User: The target is Stage 0 sporulation protein A homolog: MEVIYSILFVDDEINVLNSLKRGVREESYKTFFALSGKEALEILEREEINVIITDAGMPEMNGLTLLNIVKKKYPHIVRMMLSGDSGMPQIGDSIKIGDVFKVINKPWKLEDELKVSIKEAIKYYKQQIK

The starting antibody Fv, with chains H: and L: each numbered sequentially, is: VH: EVQLVESGGGLVKPGGSLKLSCAASGFTFSDFDMSWVRQTPEKRLEWVATINDEGSSTYYPDSVKGRFTISRDNAKNSLYLQMSSLRSEDTAMYYCARLLLGPLSSYLMDYWGQGTSVTVSS VL: EIVLTQSPALMAASPGEKVTITCSVSLSIAPYNFFWYQQKSETSPKPWIYGASNRVSGVPVRFSGSGSGTSYSLTISSMEAEDAATYYCQQHYGGISTFGGGTKLEIK

In silico complex, binder last:
């Protein structure tokens, strides 16, 4: 039996989430969508999520704050961030190694960057578990 | 336990061909990228080839590109290196290595086999 | 075209001495793409340090790694006989790998 992996996308812009939903419709993984960090945490309490992908700049609870909570409460969930600013600091400037698996700068290409990165995140998840 | 066992090495004349195999056990082979690395008689380590977990992407240094082909059979838990147009500088101990994916798409060669010896001599 | 240059190529140290091995990289790289391997006579290389500064499980605490950009080092705080080996630095990025020439460390 094939294992079905679950991906949680978090972005405060509904148009971004709708675009992502259309773009990953034919992928083999199950997808969940949240409009805020608070909604994401509620989903995490109810669903088995393997990878979380969050926008960096969200009102009230930004992406880094969300991922720090996820790191403490759900350490096996693979954490990724999407940045809307191509000048966003790299690992070693303001995001420490181990805080996130990967940061993807916008604008990103669905086939070349996001889908490849999700495959890598799932591969990383599998390598962490027995 | 993770095990990687290379085979197929031997003595071959310049211009000849040889196919190396690496049998993997103790882990889910299809979840890992794999590499071949060789060690020359001078004890230099030289990366030879990399293949991703699905077998869809391969990478080679210029020194072997066009002469060597890495492949895998995930159903048989096996990695291969087809070598052709062999030269004396290809004389080395050939290791297969498992690539453990870490943060930021970094890869550690976390397990190496014992190696198989290839000698290219007239 | 990344070249890794290790220094020294050969050295010896007495038990208890501090040992430092260096690796220069021809182009600036990120530390998380930088690794050290240990190889003892008649055996295959073993992973030793990953991400420039993180010990692989089972590596004694007397080993430490540091560096960034073009300059990296491996330090043994107090040499022990079992540390005699050849040490290789490595970078790996995008499926492509390059090794340093090795540093053979002998016990006096």
């Amino acid at each position: 039996m094939e294992v079905i992996y679950s991906i949680l996308f978090v972005d405060d812009e509904i148009n971004v989430l709708n675009s992502l939903k259309r773009g990953v419709r034919e992928e083999s993984y199950k997808t969940f969508f949240a409009l805020s960090g608070k909604e994401a945490l509620e989903i995490l309490e109810r669903e088995e999520i393997n990878v979380i992908i969050t926008d960096a700049g969200m009102p009230e609870m930004n992406g880094l704050t969300l991922l720090n909570i996820v790191k403490k409460k759900y350490p096996h969930i693979v954490r990724m961030m999407l940045s809307g600013d191509s000048g966003m600091p790299q690992i070693g400037d303001s995001i420490k190694i181990g805080d996130v698996f990967k940061v993807i700068n916008k604008p990103w290409k669905l086939e070349d960057e996001l889908k490849v990165s999700i495959k890598e995140a799932i591969k990383y998840y599998k390598q962490q578990i027995k | 336990e993770v095990q990687l066992v290379e085979s197929g090495g031997g003595l071959v004349k310049p211009g000849g061909s040889l196919k190396l195999s690496c049998a993997a056990s103790g882990f889910t082979f299809s979840d890992f990228d794999m590499s071949w690395v060789r060690q020359t008689p001078e004890k230099r380590l030289e990366w030879v080839a990399t293949i991703n977990d699905e077998g869809s992407s391969t990478y080679y240094p210029d020194s072997v590109k066009g002469r060597f082909t890495i492949s895998r059979d995930n159903a048989k838990n096996s990695l291969y290196l087809q070598m052709s147009s062999l030269r004396s500088e290809d004389t080395a101990m050939y290791y297969c290595a498992r690539l453990l994916l870490g943060p930021l798409s970094s890869y550690l060669m976390d397990y190496w086999g014992q190696g198989t010896s290839v000698t290219v001599s007239s | 075209e990344i070249v890794l240059t290790q220094s020294p190529a050969l050295m010896a140290a007495s038990p208890g001495e501090k040992v430092t091995i260096t690796c220069s990289v021809s182009l600036s790289i990120a530390p998380y793409n930088f690794f050290w391997y240990q190889q003892k006579s008649e055996t295959s290389p073993k992973p030793w340090i990953y991400g420039a500064s993180n010990r692989v499980s089972g590596v004694p605490v007397r080993f430490s790694g540091s560096g960034s950009g073009t300059s990296y080092s491996l330090t043994i705080s107090s040499m022990e006989a079992e540390d005699a080996a050849t040490y290789y630095c490595q970078q790996h990025y995008g499926g492509i790998s390059t090794f340093g020439g090795g540093t053979k460390l002998e016990i006096k």

Reply: All structures and outcomes here are model predictions, so experiments might show something different.

User: What does H:p.Leu101Glu do in CDR-H3?

Reply: The starting design has no reliable pose, so the leucine's contacts are unknown. The replacement is inferior by the score, and the placement stays uncertain.

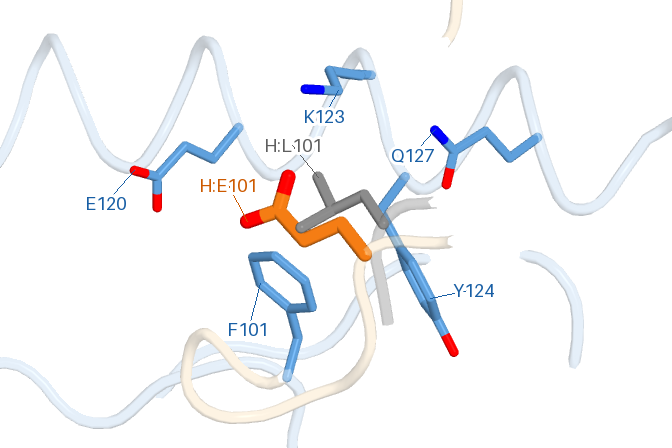
H:p.Leu101Glu, with the old side chain gray, the new orange, and target Phe101, Glu120, Lys123, Tyr124 and Gln127 blue. Dashes in these pictures mark polar contacts in a single prediction; only those that persist from model to model count as bonds in the text.

User: What about combining H:p.Phe32Ser, H:p.Glu54Trp and H:p.Pro103Val?

Reply: These sit in CDR-H1, CDR-H2 and CDR-H3 respectively, with no assignable partners. Together they are inferior by the score. No clear pose emerges, and no single replacement can be blamed.

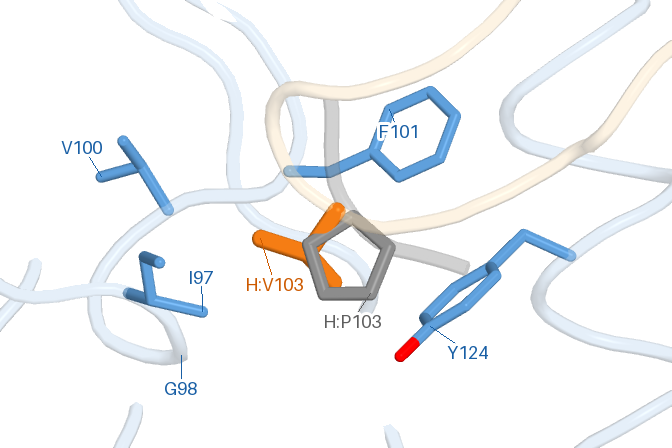
H:p.Pro103Val with target Ile97, Gly98, Val100, Phe101 and Tyr124.

User: And H:p.Phe32Asn alone?

Reply: This trades an aromatic ring, its contacts unknown, for a small amide. By the score, it is inferior. Without a dependable pose, contacts cannot explain why.

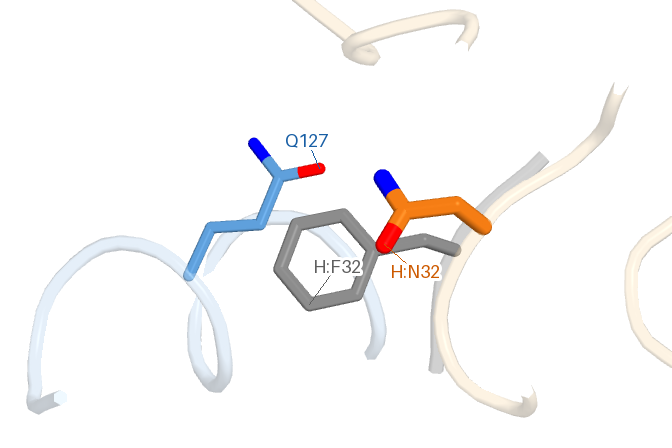
H:p.Phe32Asn with target Gln127.

User: How does H:p.Leu101Asn fare?

Reply: The leucine, still without defined partners, becomes polar but neutral. This step is inferior by the score and leaves the pose unresolved. The starting sequence remains the working design.

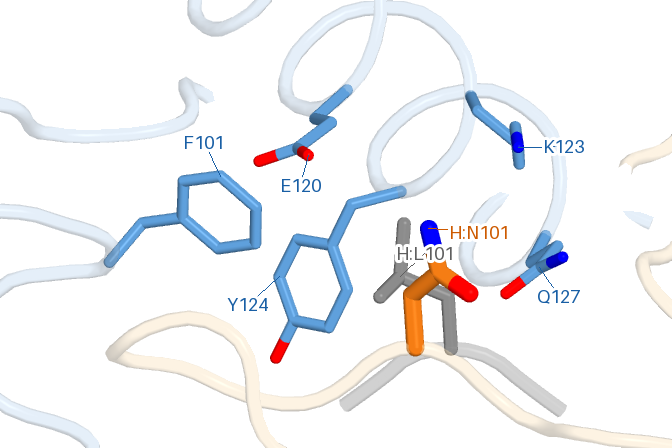
H:p.Leu101Asn with target Phe101, Glu120, Lys123, Tyr124 and Gln127.

User: What happens with H:p.Gly102Leu?

Reply: This CDR-H3 glycine has no established contacts. The replacement is far superior by the score and enters the working design. The antibody now has a defined pose, yet H:Leu102 only grazes target Phe101 and Tyr124. Such light contact hardly explains the gain; replacing flexible glycine may instead restrict the loop to a shape that positions its neighbours.

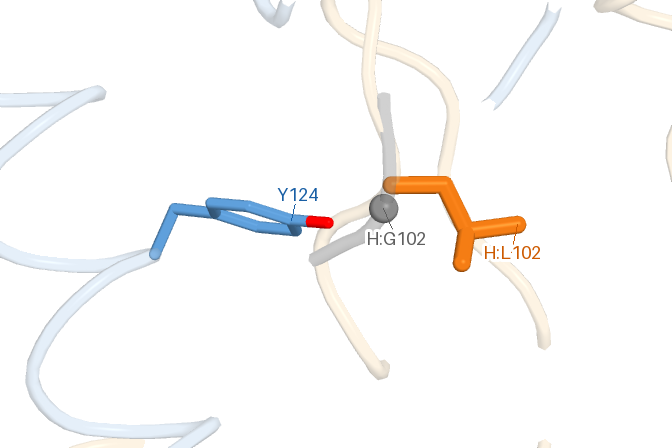
H:p.Gly102Leu with target Tyr124.

User: What does H:p.Leu101Asn do on this background?

Reply: H:Leu101 now nestles against target Phe101, Glu120, Lys123 and Tyr124, while its backbone hydrogen-bonds to target Gln127. Asparagine is far inferior by the score. The pose becomes uncertain again, suggesting that those aromatic rings and the carbon stems of the charged residues need a hydrophobic partner.

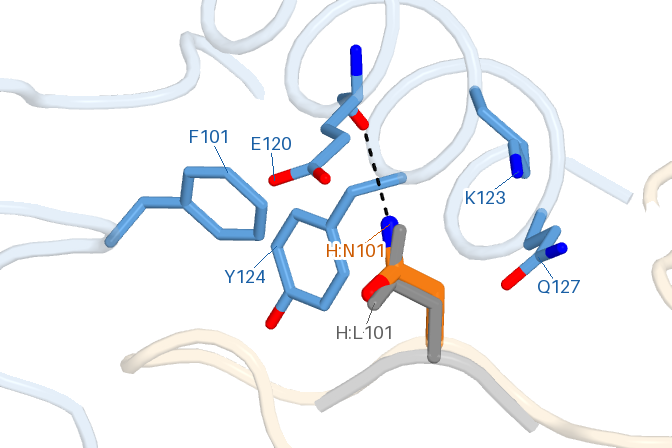
H:p.Leu101Asn amid target Phe101, Glu120, Lys123, Tyr124 and Gln127.

User: How about H:p.Asp31Tyr in CDR-H1?

Reply: The aspartate rests against target Lys126 and forms a salt bridge with it, while its backbone hydrogen-bonds to target Gln127. Tyrosine is superior by the score and joins the working design. It gives up the salt bridge but keeps the packing and backbone bond, and H:Asp53 now presses against target Lys123. A broad ring may suit the carbon chain of target Lys126 and seat the nearby loops better.

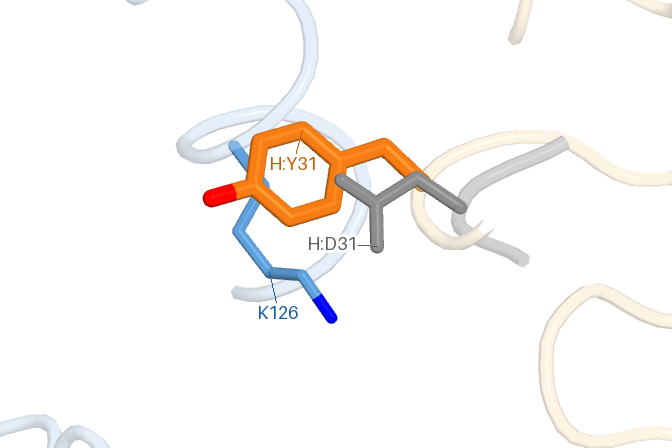
H:p.Asp31Tyr with target Lys126.

User: What comes of H:p.Leu100Lys?

Reply: This CDR-H3 leucine only brushes target Gln127. The step is about level by the score, so the working design keeps leucine. Lysine makes the same faint contact, which probably explains why the added charge matters little.

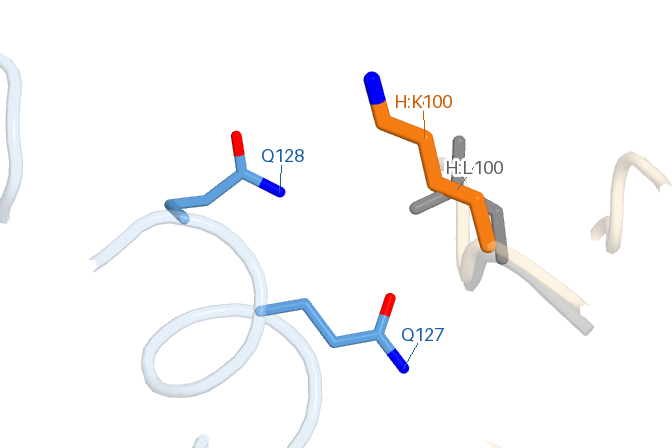
H:p.Leu100Lys with target Gln127 and Gln128.

User: And H:p.Phe32Lys?

Reply: The phenylalanine lies against target Gln127. By the score, lysine is far inferior. It still reaches that glutamine, but H:Tyr31 loses its backbone bond there, and H:Asp53 loses its packing with target Lys123. The ring likely supports the surrounding loops in a way a flexible, charged chain cannot.

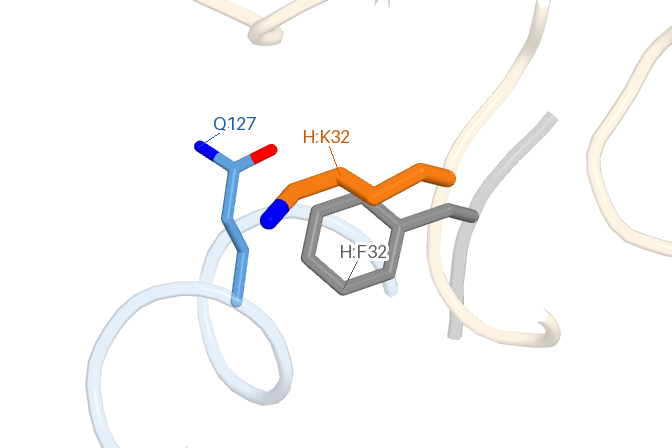
H:p.Phe32Lys with target Gln127.

User: What does H:p.Ser105Ile change?

Reply: This CDR-H3 serine hydrogen-bonds to target Lys102 and Glu120. Isoleucine is inferior by the score. It leans on target Phe101, Lys102 and Glu120, but that packing apparently does not repay the loss of a hydroxyl between charged residues.

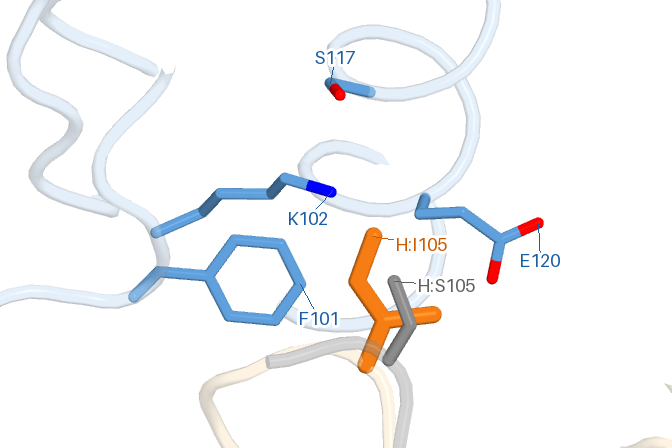
H:p.Ser105Ile with target Phe101, Lys102, Ser117 and Glu120.

User: How does H:p.Tyr107Arg turn out?

Reply: The tyrosine, also in CDR-H3, hydrogen-bonds to target Lys123. The replacement is inferior by the score. Arginine forms a salt bridge with target Glu120 but brings positive charge near target Lys123. Meanwhile, H:Leu101 loses contact with target Phe101, and H:Ser105 loses its bond to target Lys102. Repulsion and these losses plausibly outweigh the new bridge.

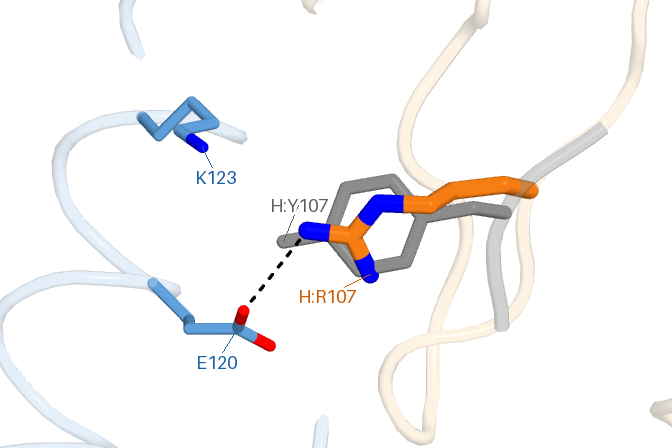
H:p.Tyr107Arg with target Glu120 and Lys123.

User: What about H:p.Asp53His in CDR-H2?

Reply: The aspartate sits against target Lys123 and makes a salt bridge with it. Histidine proves far inferior by the score. The packing survives without the bridge, which points to negative charge as the important feature here.

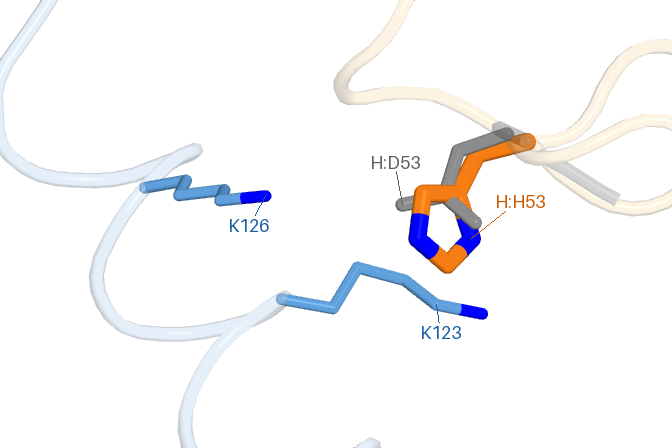
H:p.Asp53His with target Lys123 and Lys126.

User: How does H:p.Phe32Ser do by itself?

Reply: It removes the ring that meets target Gln127, and the result is inferior by the score. Serine has no lasting target contact. H:Tyr31 loses its backbone bond to target Gln127, and H:Asp53 loses both packing and salt bridge with target Lys123, again suggesting that phenylalanine braces its neighbours.

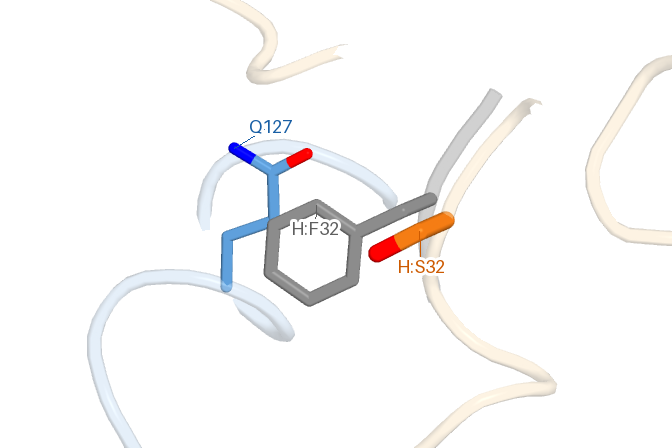
H:p.Phe32Ser with target Gln127.

User: And H:p.Leu101Tyr?

Reply: The leucine fits among target Phe101, Glu120, Lys123 and Tyr124, with its backbone bonded to target Gln127. By the score, tyrosine is far inferior. It retains those contacts and adds a hydrogen bond to target Glu120. However, H:Asp53 loses its hold on target Lys123, and the backbone bond between H:Leu104 and target Phe101 disappears. The larger ring probably wedges the surfaces apart.

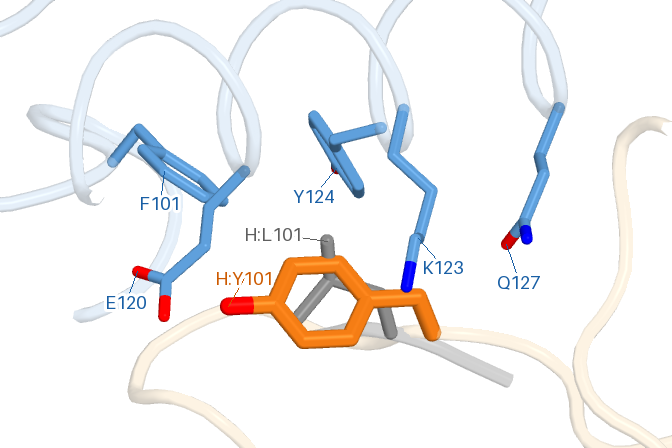
H:p.Leu101Tyr with target Phe101, Glu120, Lys123, Tyr124 and Gln127.

User: What follows from H:p.Ser105Lys?

Reply: A long, positive side chain replaces the serine bonded to target Lys102 and Glu120. This step is far inferior by the score. Lysine lies against target Glu120 and forms a salt bridge, but the serine's hydrogen bonds are gone. As with isoleucine, a bigger residue seems a poor substitute for a compact hydroxyl.

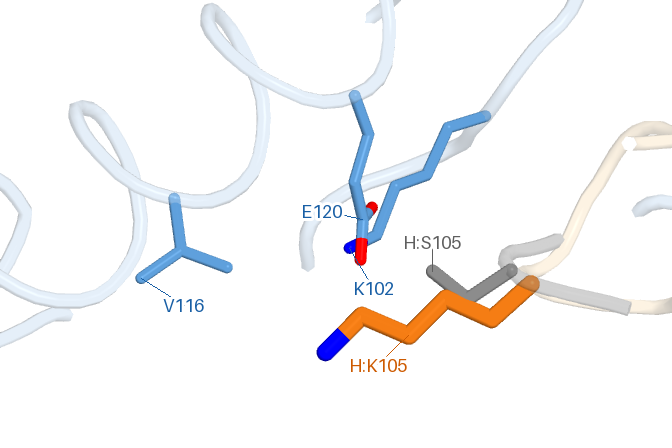
H:p.Ser105Lys with target Lys102, Val116 and Glu120.

User: What about H:p.Leu100Lys, H:p.Leu104Glu and H:p.Tyr107Arg together?

Reply: Beforehand, H:Leu100 skims target Gln127, and H:Tyr107 hydrogen-bonds to target Lys123. In the same loop, H:Leu104 touches target Ile91 and pairs backbone to backbone with target Phe101. The combination is superior by the score and becomes the working design.

H:Glu104 keeps the leucine's contacts, adds packing against target Lys102, and hydrogen-bonds to the backbone of target Val103. H:Lys100 still skims target Gln127, H:Arg107 forms a salt bridge with target Glu120 while close to the like charge of target Lys123, and H:Pro103 gains contact with target Ile97.

Separately, H:p.Leu100Lys makes little difference and H:p.Tyr107Arg is unfavorable, so the glutamate may help by engaging exposed backbone on a target strand. It is never tried alone, however, and the gain may depend on the combination.

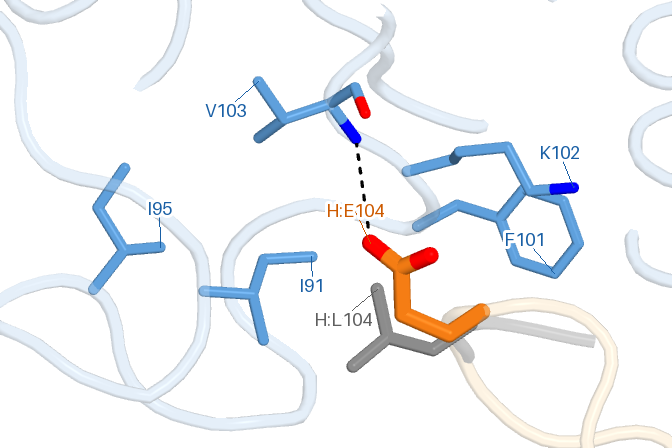
H:p.Leu104Glu with target Ile91, Ile95, Phe101, Lys102 and Val103.

User: Which design is best overall?

Reply: It carries H:p.Asp31Tyr, H:p.Leu100Lys, H:p.Gly102Leu, H:p.Leu104Glu and H:p.Tyr107Arg. It is far superior to the start by the score, and its interface is predicted with confidence. Its sequence is: VH: EVQLVESGGGLVKPGGSLKLSCAASGFTFSYFDMSWVRQTPEKRLEWVATINDEGSSTYYPDSVKGRFTISRDNAKNSLYLQMSSLRSEDTAMYYCARLKLLPESSRLMDYWGQGTSVTVSS VL: EIVLTQSPALMAASPGEKVTITCSVSLSIAPYNFFWYQQKSETSPKPWIYGASNRVSGVPVRFSGSGSGTSYSLTISSMEAEDAATYYCQQHYGGISTFGGGTKLEIK

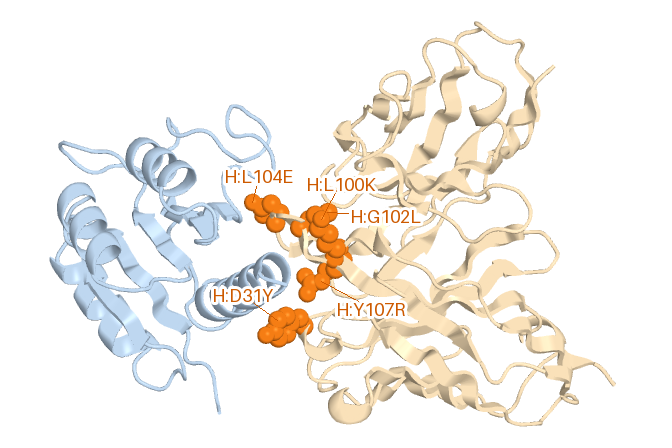
The whole final complex, with the target pale blue, the binder pale orange, and side chains differing from the start as orange spheres.

User: What does this target want from a binder?

Reply: The predictions favor heavy-chain loops that span the target's helical face from Glu120 to Gln127 and its neighbouring segment from Phe101 to Val103. At the centre they favor a medium-sized hydrophobic residue, H:Leu101, with H:Pro103 against target Ile97, Phe101 and Tyr124. Between them, H:Leu102 is preferred to glycine, perhaps for loop shape.

Around that centre, acidic H:Asp33 and H:Asp53 pair with target Lys123, aromatic H:Tyr31 and H:Phe32 cover target Lys126 and Gln127, and small, polar H:Ser105 links target Lys102 and Glu120. H:Glu104 and H:Arg107 are supported only as a set with H:Lys100.

The predictions disfavor polar or oversized replacements for H:Leu101, removing the ring of H:Phe32, losing the charge of H:Asp53, and enlarging H:Ser105. In these models, a new salt bridge or hydrogen bond is a poor trade when it disrupts the contacts already in place.